# Antibody loop changes against a ricin B lectin domain-containing protein

The target is a ricin B lectin domain-containing protein from Boletus: MVNFPNIPAQGVQFRLRARDSEYVIYSRTQNDPLVWHYNGPPYNDQIFTLIYGTGPRLNLYAIKSVPNGRVLYSRYTAEPNVGNIGGDGTYNDNWFQFIQDDNDPNSFRIYSLASDSVLYSRTTQDPQFGNYTGAKYNDQLWHFEIVSGQ

The starting antibody Fv, numbered sequentially along each chain: VH: QVQLVQSGAEVKKPGSSVKVSCKASGGTLSNSKISWVRQAPGQGLEWMGGIRLIFDITNYAQKFQGRVTITADESTSTAYMELSSLRSEDTAVYYCARTRREQDSYGSKTRVYLDIWGQGTTVTVSS VL: QSALTQPASVSASPGQSITISCTGTSSDVLGRNPVSWYQQHPGKAPKLLIFDDSERASGVSHRFSGSKSGNTASLTISGLQAEDEADYYCASFGPNNESVFGTGTKVTVL

Modelled complex:
């Protein structure tokens, strides 16, 4: 297992784009689902920054929405399994590890220890976005898309 | 069928370390986690930690943090648990177990259970 | 780490039914997490009986059944037989994907 080497620096703004579906993650405060994927025009609710973990959370990151300040979570205990919450990484399910793919060094999986799962985005069957604990598939691969003018 | 076969009994002095092996045979451990669980004489089961093999990610019970190291060798399908700074209270049977944490498909219910257990390794710590 | 509380022992005569409770120590821990049950005979490794609150593992007798209500899970053994004399453990998972075992119940067949 290898951590993805090209993590955006603190303060750098980015979208998370699925490699294969080309959909981006959005995170908003109104209209369920609050966190999902999207294949249309760019909007501000697709823009994140990282909070870097320290101490026992070394090499873990919270994924914070720029416009609303909420962080993503991944859980298996209640729906929605992927959502957002206030605070700057208050809960264990707010912290993610970016794992480089063994076969594609430019891509990574977004892994949560708390849910033991990775995020996926697909276009073929419902549900098209969520978390998953199981085998590796290519629709679990993501890129950081740096926002221009940074 | 997957079977978990553990290394043999160990007798250790206080302050030393022990490394127990757990070899999987007869199948794959992809999509699973190997957990280590101990049981002192006359006592219950106590989870020590585990390793998620597909990502080589470990987590440890707080009680053992700093004393336990769990590793795996994918080429031999073998997990290891090393416990350091042994004390008499560490006398126990040490089990490895396959933790299944899986969904049949995207969006399905997550199932979590320990379905296959090794035979156990007795570690005796005597002064 | 949170413990799951079980009665220390339960006994009954052959043919009777028993129920073993398993209660979480923090608010709705069991209500949010799946429960599994394990049987352990003396000198043997534990064996999975029930997973996902109520699903029987392959080869497990229908005399064993599991249920969960709120923060309490239950294992019921009907038609008690001599070979059911063993220790029984519930287990679940904490917020950091850690495993949590119950305190264990010794079942004695009279």
């Amino acid at each position: 297992m290898v951590n993805f080497p090209n993590i955006p620096a603190q303060g750098v703004q980015f979208r998370l784009r699925a490699r294969d579906s080309e959909y981006v993650i959005y995170s908003r405060t109104q209209n369920d689902p609050l966190v999902w994927h999207y294949n249309g025009p760019p909007y501000n609710d697709q823009i994140f920054t990282l909070i870097y973990g320290t101490g026992p959370r070394l090499n873990l990151y919270a994924i914070k929405s720029v416009p609303n300040g909420r962080v993503l979570y991944s859980r298996y205990t209640a729906e929605p399994n992927v959502g957002n919450i206030g605070g700057d990484g208050t809960y264990n399910d707010n912290w993610f590890q970016f794992i480089q793919d063994d076969n594609d060094p430019n891509s990574f999986r977004i892994y949560s220890l708390a849910s033991d799962s990775v995020l996926y985005s697909r276009t073929t069957q419902d549900p098209q976005f969520g978390n998953y604990t199981g085998a590796k598939y290519n629709d679990q691969l993501w890129h950081f898309e740096i926002v221009s003018g940074q | 069928q997957v079977q978990l076969v553990q290394s043999g009994a160990e007798v250790k002095k206080p302050g030393s370390s022990v490394k127990v092996s757990c070899k999987a045979s007869g199948g794959t451990l992809s999509n699973s986690k190997i957990s280590w669980v101990r049981q002192a004489p006359g006592q219950g089961l106590e989870w020590m930690g585990g390793i998620r093999l597909i990502f080589d990610i470990t987590n440890y019970a707080q009680k053992f943090q700093g004393r336990v190291t769990i590793t795996a060798d994918e080429s031999t399908s073998t997990a290891y648990m090393e416990l350091s700074s042994l004390r008499s209270e560490d006398t126990a049977v040490y089990y490895c177990a396959r933790t299944r944490r899986e969904q049949d498909s995207y969006g399905s219910k997550t199932r979590v259970y320990l379905d296959i257990w090794g035979q156990g390794t007795t570690v005796t710590v005597s002064s | 780490q949170s413990a799951l509380t079980q009665p220390a022992s339960v006994s009954a005569s052959p043919g009777q039914s028993i129920t073993i409770s398993c209660t979480g120590t923090s608010s709705d821990v069991l209500g949010r997490n799946p429960v599994s049950w394990y049987q352990q005979h003396p000198g043997k490794a534990p064996k999975l009986l029930i997973f996902d609150d109520s699903e029987r593992a392959s080869g497990v007798s229908h005399r064993f059944s599991g249920s969960k209500s709120g923060n309490t899970a239950s294992l019921t053994i009907s038609g008690l037989q001599a070979e059911d004399e063993a220790d029984y453990y519930c287990a679940s998972f904490g917020p950091n994907n850690e495993s949590v075992f119950g305190t264990g119940t010794k079942v004695t067949v009279l």

All structures and binding outcomes here are computed predictions, not measurements.

## CDR-H3, CDR-H2 and CDR-L3

Round 1 puts glutamate in place of heavy Ser105, in CDR-H3. The baseline, meaning the best design so far, is the starting Fv, which cannot be placed reliably on the target, so its contacts are unknown. Which is predicted to bind more tightly, variant or baseline?

Result: The baseline. The variant's placement is also uncertain, so no contact explains why the added negative charge fails to help.

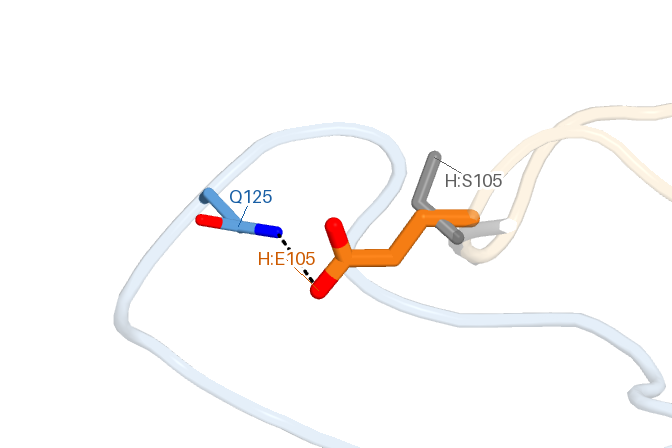
Glutamate in place of heavy Ser105 near target Gln125, with the old side chain gray, the new one orange and the target blue. The close-ups each come from a single predicted structure, whose polar contacts are dashed; some don't hold up in repeat predictions, and the text doesn't count them.

Round 2 tries aspartate in place of heavy Gly107, also in CDR-H3. Is this change expected to gain affinity?

Result: No, predicted affinity falls. The loop may need glycine's flexibility, though there is no dependable pose to support that inference.

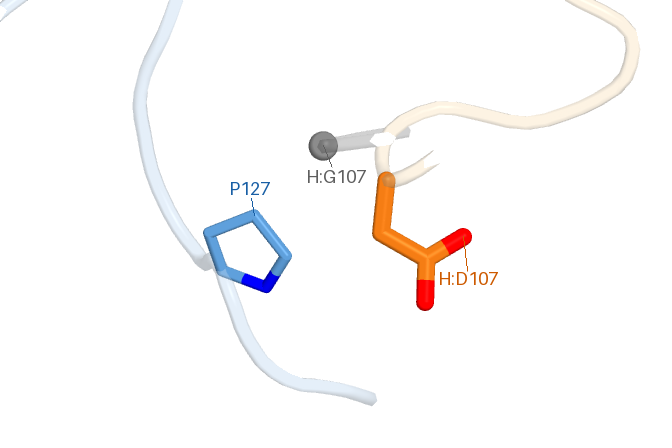
Aspartate in place of heavy Gly107, with target Pro127.

Round 3 puts isoleucine in place of both heavy Phe55, in CDR-H2, and light Pro95, in CDR-L3. In what direction, if any, does modelled binding move?

Result: Downward. The pose remains unsettled, and the effects of losing an aromatic ring and a rigid proline cannot be separated.

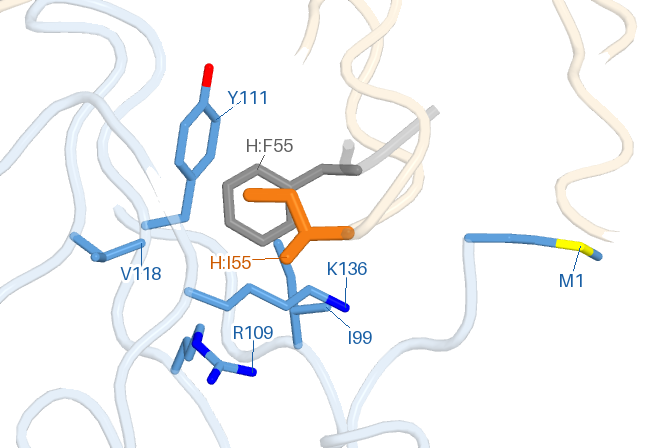
Isoleucine in place of heavy Phe55, with target Ile99, Tyr111, Val118 and Lys136.

Round 4 combines tyrosine in place of heavy Phe55, valine in place of heavy Ile57 and tyrosine in place of heavy Glu102. Do these CDR-H2 and CDR-H3 changes strengthen or weaken the predicted complex?

Result: They weaken it. No reliable contacts emerge, and no single change can be blamed.

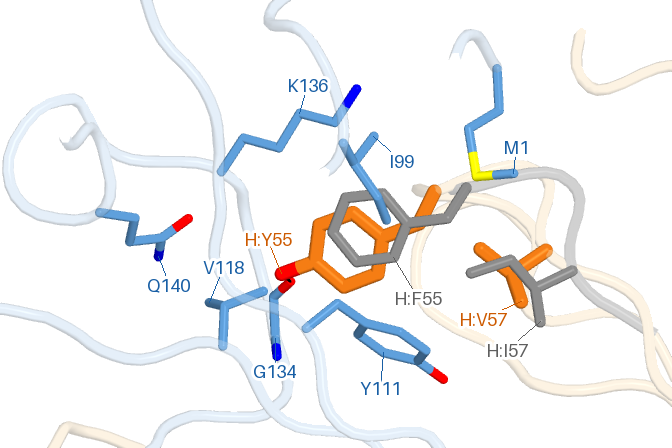
Tyrosine in place of heavy Phe55 and valine in place of heavy Ile57, with target Met1, Ile99, Tyr111 and Lys136.

Round 5 tries lysine in place of heavy Arg101, in CDR-H3. Does the variant lose predicted affinity?

Result: Yes, it does. Keeping the positive charge is apparently not enough to match arginine, but the pose is too uncertain to say why.

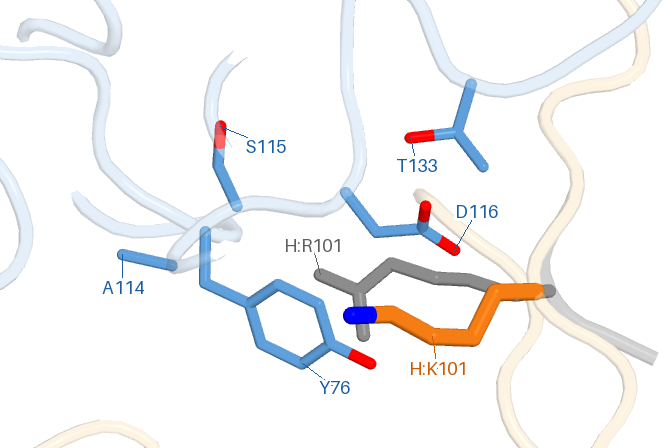
Lysine in place of heavy Arg101, with target Tyr76, Asp116 and Thr133.

## CDR-L1 and the heavy-chain loops

Round 6 puts leucine in place of light Pro34, in CDR-L1. Between this variant and the baseline, which is modelled as the tighter binder?

Result: The baseline is. Proline may help hold the loop's shape, although neither design offers a trustworthy view of the interface.

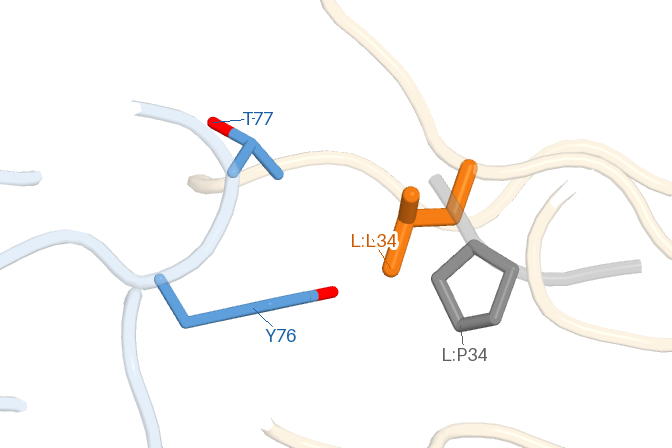
Leucine in place of light Pro34, with target Tyr76 and Thr77.

Round 7 pairs tryptophan in place of heavy Asn31, in CDR-H1, with threonine in place of heavy Arg101. Does the pair bring a gain in computed affinity?

Result: No, it brings a loss. One loop gains bulk and another loses charge, with no settled pose to show which matters.

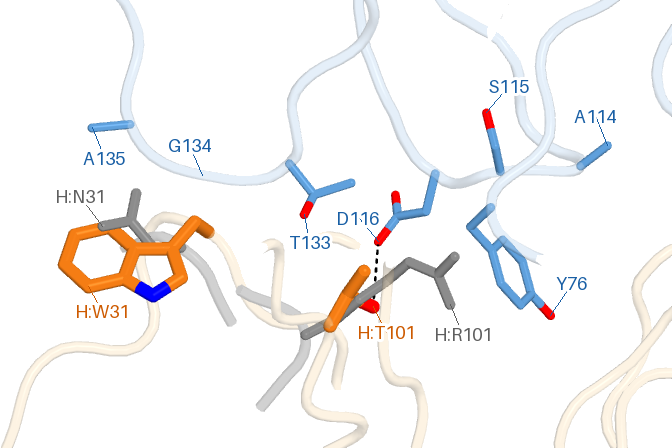
Threonine in place of heavy Arg101 and tryptophan in place of heavy Asn31, with target Tyr76, Asp116, Thr133 and Ala135.

Round 8 tests valine in place of heavy Phe55. Which way, if at all, does predicted binding shift?

Result: Downward. Contacts remain unknown, but this lone change suggests that a small, branched side chain serves the position less well than an aromatic ring.

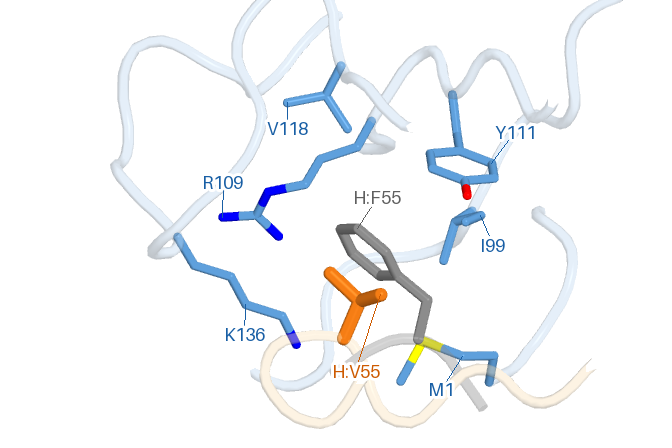
Valine in place of heavy Phe55, with target Ile99, Arg109, Tyr111 and Val118.

Round 9 uses leucine in place of heavy Ile54, in CDR-H2, and methionine in place of heavy Arg101. Is the modelled complex strengthened or weakened?

Result: Weakened, with no dependable contacts to explain it. The starting Fv remains the baseline.

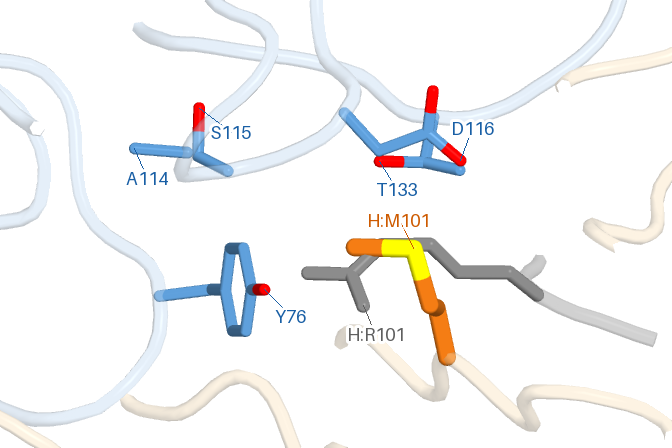
Methionine in place of heavy Arg101, with target Tyr76, Ser115 and Asp116.

Round 10 uses tyrosine in place of heavy Phe55 and histidine in place of heavy Arg101. Is this variant predicted to lose affinity?

Result: No, it shows a large predicted gain, and both changes enter the baseline. The Fv now has a well-defined pose. Heavy Tyr55 lies against target Ile99, Arg109, Tyr111, Val118 and Lys136. Heavy His101 touches target Tyr76 and Asp116 and hydrogen-bonds to the backbone of target Ser115.

Tyrosine plausibly suits a patch that mixes hydrophobic and charged side chains, while histidine offers a compact ring that can also hydrogen-bond. Neither earns the credit alone, and the same tyrosine lost with other partners in round 4.

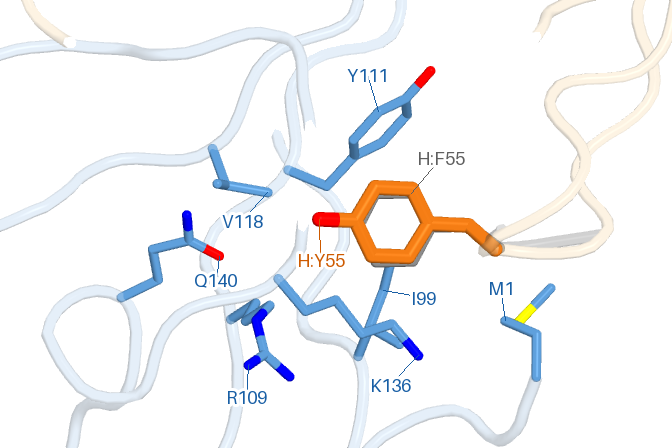
Tyrosine in place of heavy Phe55, with target Ile99, Arg109, Tyr111, Val118 and Lys136.

Round 11 brings leucine in place of heavy Ile54, lysine in place of heavy Leu114 and glutamate in place of light Asn33. Heavy Ile54 rests on target Lys136 and makes a backbone hydrogen bond to it. Heavy Leu114, in CDR-H3, has no lasting target contact, and light Asn33, in CDR-L1, only grazes target Tyr76 and Thr77. Which design is expected to bind more tightly?

Result: The variant, which becomes the baseline. Light Glu33 hydrogen-bonds to target Asn92, heavy Leu54 keeps the packing against target Lys136 without the backbone bond in this model, and heavy Lys114 makes no persistent contact. Elsewhere, heavy Arg52 meets target Asp116, and heavy Ile57 meets target Gln97 and Ile99. Heavy Asn31, His101 and Thr110 lose their packing against target Ala135, Asp116 and Tyr76, respectively.

Glutamate's longer reach may let it accept a hydrogen bond from the target's amide, but the three changes are not tested separately.

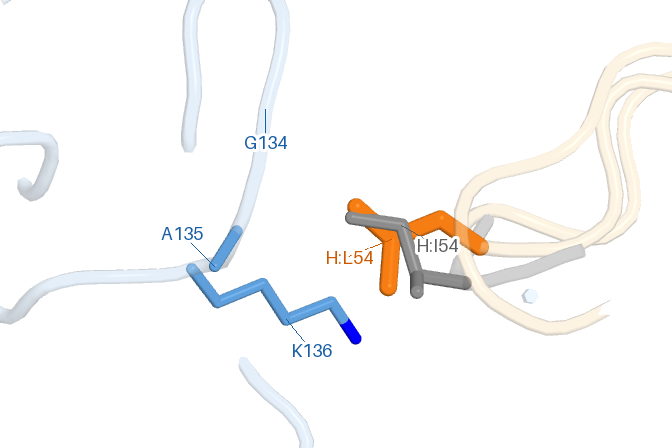
Leucine in place of heavy Ile54, with target Gly134, Ala135 and Lys136.

Round 12 puts lysine in place of heavy Gln103. This CDR-H3 glutamine lies against target Tyr132 and hydrogen-bonds to the backbone of target Thr133 through both its side chain and its own backbone. Is this a change that gains predicted affinity?

Result: No, it reduces it, and the baseline stands. Heavy Lys103 keeps no stable hold on the target. Glutamine's amide can both donate and accept hydrogen bonds, which probably suits this stretch of target backbone better than a flexible, charged lysine.

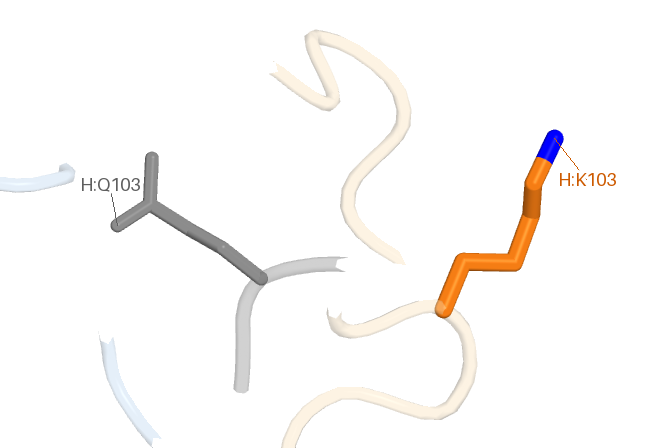
Lysine in place of heavy Gln103, with the old binder overlaid on the new pose and no target residue near enough to draw.

## CDR-L3 and CDR-H3

Round 13 tries leucine in place of light Asn97, a CDR-L3 residue that touches target Asn92 and Leu113. In what direction, if any, does computed binding move?

Result: Upward, and the leucine joins the baseline. Light Leu97 keeps those neighbours, reaches target Ala114 and adds a backbone hydrogen bond to target Asn92. Light Pro34 also settles against target Tyr76, and light Phe93 against target Ala114. A nonpolar side chain likely matches target Leu113 and Ala114 better than an amide does, and may seat the surrounding light-chain loops more closely.

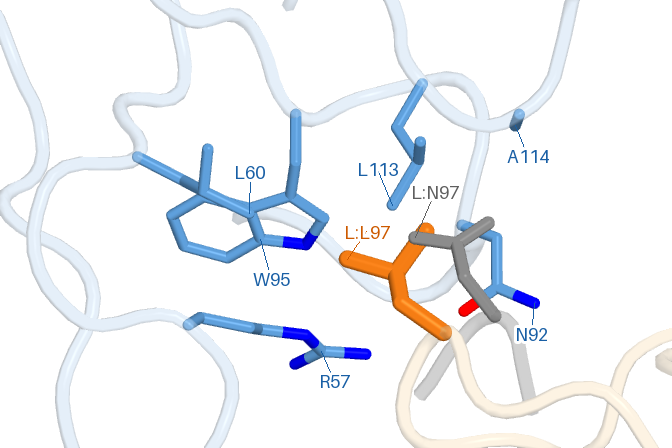
Leucine in place of light Asn97, with target Asn92, Trp95, Leu113 and Ala114.

Round 14 combines tyrosine in place of heavy Glu102, aspartate in place of heavy Gly107 and valine in place of light Asn96. Heavy Glu102 just brushes target Thr133, heavy Gly107 skims target Tyr120 and Pro127, and light Asn96 rests on target Pro56. Does the combination strengthen or weaken the predicted complex?

Result: It weakens it greatly and is dropped. Heavy Tyr102 still only brushes target Thr133, heavy Asp107 makes marginal contact with target Arg122, Gln125, Asp126 and Pro127, and light Val96 stays on target Pro56. However, light Phe93 leaves target Ala114, and light Leu97 loses its backbone bond to target Asn92.

Valine may distort CDR-L3, and the new aspartate may sit poorly near target Asp126. Both heavy changes also appear in earlier losing variants, so the cost may be shared.

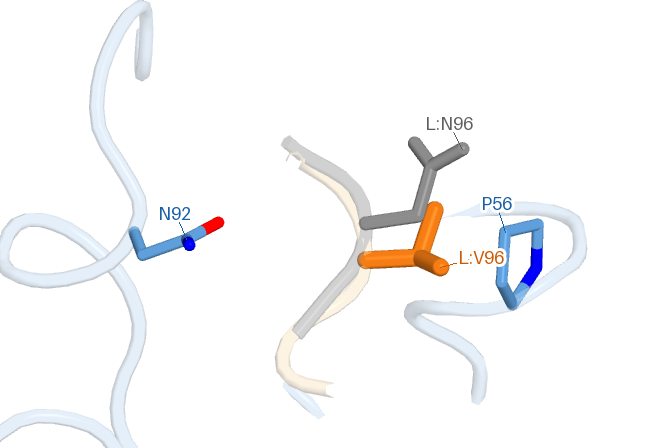
Valine in place of light Asn96, with target Pro56 and Asn92.

Round 15 introduces tyrosine in place of heavy His101, asparagine in place of light Asp28 and aspartate in place of light Phe93. Heavy His101 leans on target Tyr76 and light Phe93 on target Ala114, while light Asp28, in CDR-L1, has no consistent target partner. Does the variant lose modelled affinity?

Result: Yes, by a wide margin, so none of these changes is kept. Heavy Tyr101 contacts target Tyr76, Asp116 and Thr133. Light Asp93 trades the packing on target Ala114 for a backbone hydrogen bond to target Asn92, and light Asn28 remains unengaged. Heavy Thr110 and Val112 gain contact with target Tyr76.

Against that, heavy Asn59 leaves target Leu113, heavy Gln103 loses its backbone pairing with target Thr133, and the salt bridge from heavy Lys109 to target Glu79 breaks. The larger ring may push CDR-H3 out of position, though replacing a hydrophobic CDR-L3 residue with a charge could matter as much.

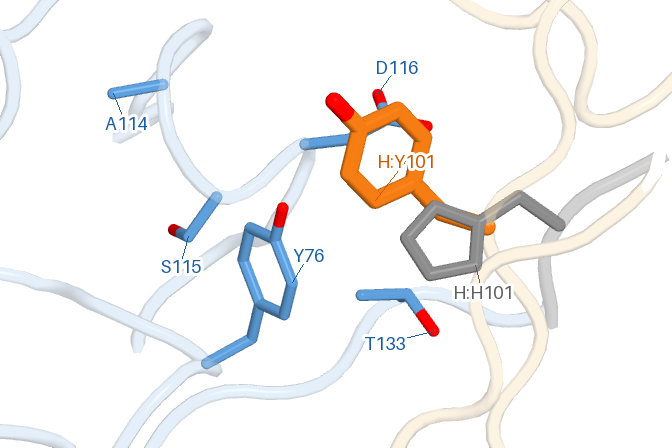
Tyrosine in place of heavy His101, with target Tyr76, Asp116 and Thr133.

Round 16 puts threonine in place of light Asn96, which sits against target Pro56. Compared side by side, does the variant or the baseline have tighter predicted binding?

Result: The baseline, which is retained. Light Thr96 still touches target Pro56, so the contacts do not explain the loss. Threonine and valine both branch next to the backbone, and this loop may prefer a shape that asparagine adopts more easily.

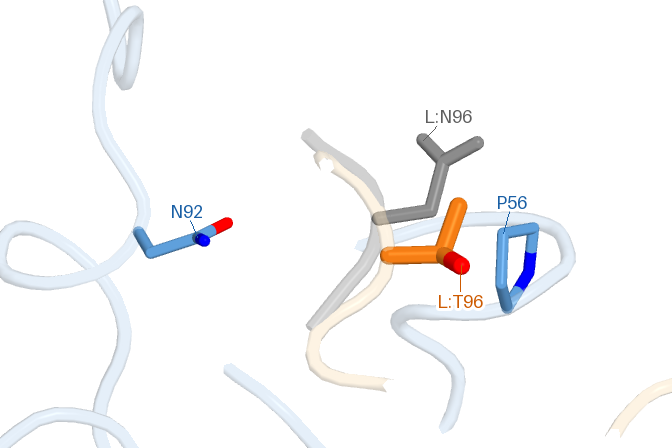
Threonine in place of light Asn96, with target Pro56 and Asn92.

Round 17 tries isoleucine in place of light Leu97. The leucine fits against target Asn92, Leu113 and Ala114, with a backbone hydrogen bond to that asparagine. Is the change predicted to improve affinity?

Result: No, predicted affinity drops sharply, and leucine stays. Light Ile97 touches the same residues but loses the backbone bond. The heavy chain is affected too: heavy Asn59 parts from target Leu113, heavy Lys109 loses its salt bridge with target Glu79, and heavy Arg111 loses its hydrogen bond to target Thr133. Since size and hydrophobicity hardly differ, branching nearer the backbone probably reshapes CDR-L3 and shifts how the whole Fv sits.

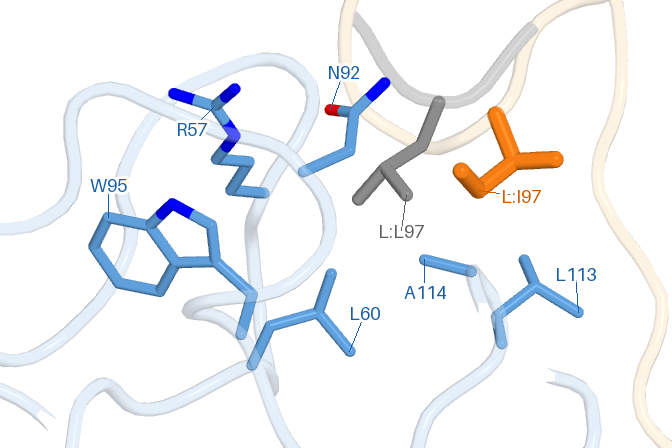
Isoleucine in place of light Leu97, with target Asn92, Trp95, Leu113 and Ala114.

## The whole interface

The best design overall comes from round 13 and is predicted to bind far better than the starting Fv. It carries heavy Leu54, Tyr55, His101 and Lys114, with light Glu33 and Leu97.

Its sequence: VH: QVQLVQSGAEVKKPGSSVKVSCKASGGTLSNSKISWVRQAPGQGLEWMGGIRLLYDITNYAQKFQGRVTITADESTSTAYMELSSLRSEDTAVYYCARTRHEQDSYGSKTRVYKDIWGQGTTVTVSS VL: QSALTQPASVSASPGQSITISCTGTSSDVLGREPVSWYQQHPGKAPKLLIFDDSERASGVSHRFSGSKSGNTASLTISGLQAEDEADYYCASFGPNLESVFGTGTKVTVL

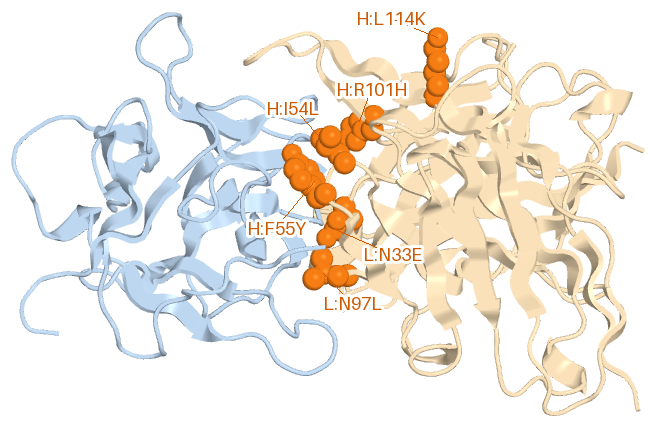
The final complex, with the target pale blue, the binder pale orange and the side chains that differ from the start as orange spheres.

In CDR-H2, the predictions favor an aromatic residue at heavy position 55, covering target Ile99, Tyr111, Val118 and Lys136, with hydrophobic heavy Leu54 and Ile57 alongside. Tyrosine succeeds there together with a compact histidine at heavy position 101, against target Tyr76. In CDR-H3, the favored design also keeps the amide of heavy Gln103 on the backbone of target Thr133, while heavy Tyr106 nestles among target Tyr120, Tyr132 and Tyr137 and hydrogen-bonds to target Asp139 and Gln140.

On the light chain, the predictions favor leucine at position 97 against target Leu113 and Ala114, and asparagine at position 96. Light Glu33 offers target Asn92 a hydrogen-bond partner, though its own contribution is not isolated. Modelled salt bridges, not tested directly, join heavy Arg52, heavy Lys109 and light Arg32 to target Asp116, Glu79 and Asp93, respectively.

The predictions disfavor side chains that branch next to the backbone at heavy position 55 and light positions 96 and 97, lysine at heavy positions 101 and 103, and, at least in the backgrounds tried, acidic residues at heavy positions 105 and 107. They also argue against gaining extra packing at the expense of existing backbone hydrogen bonds and salt bridges.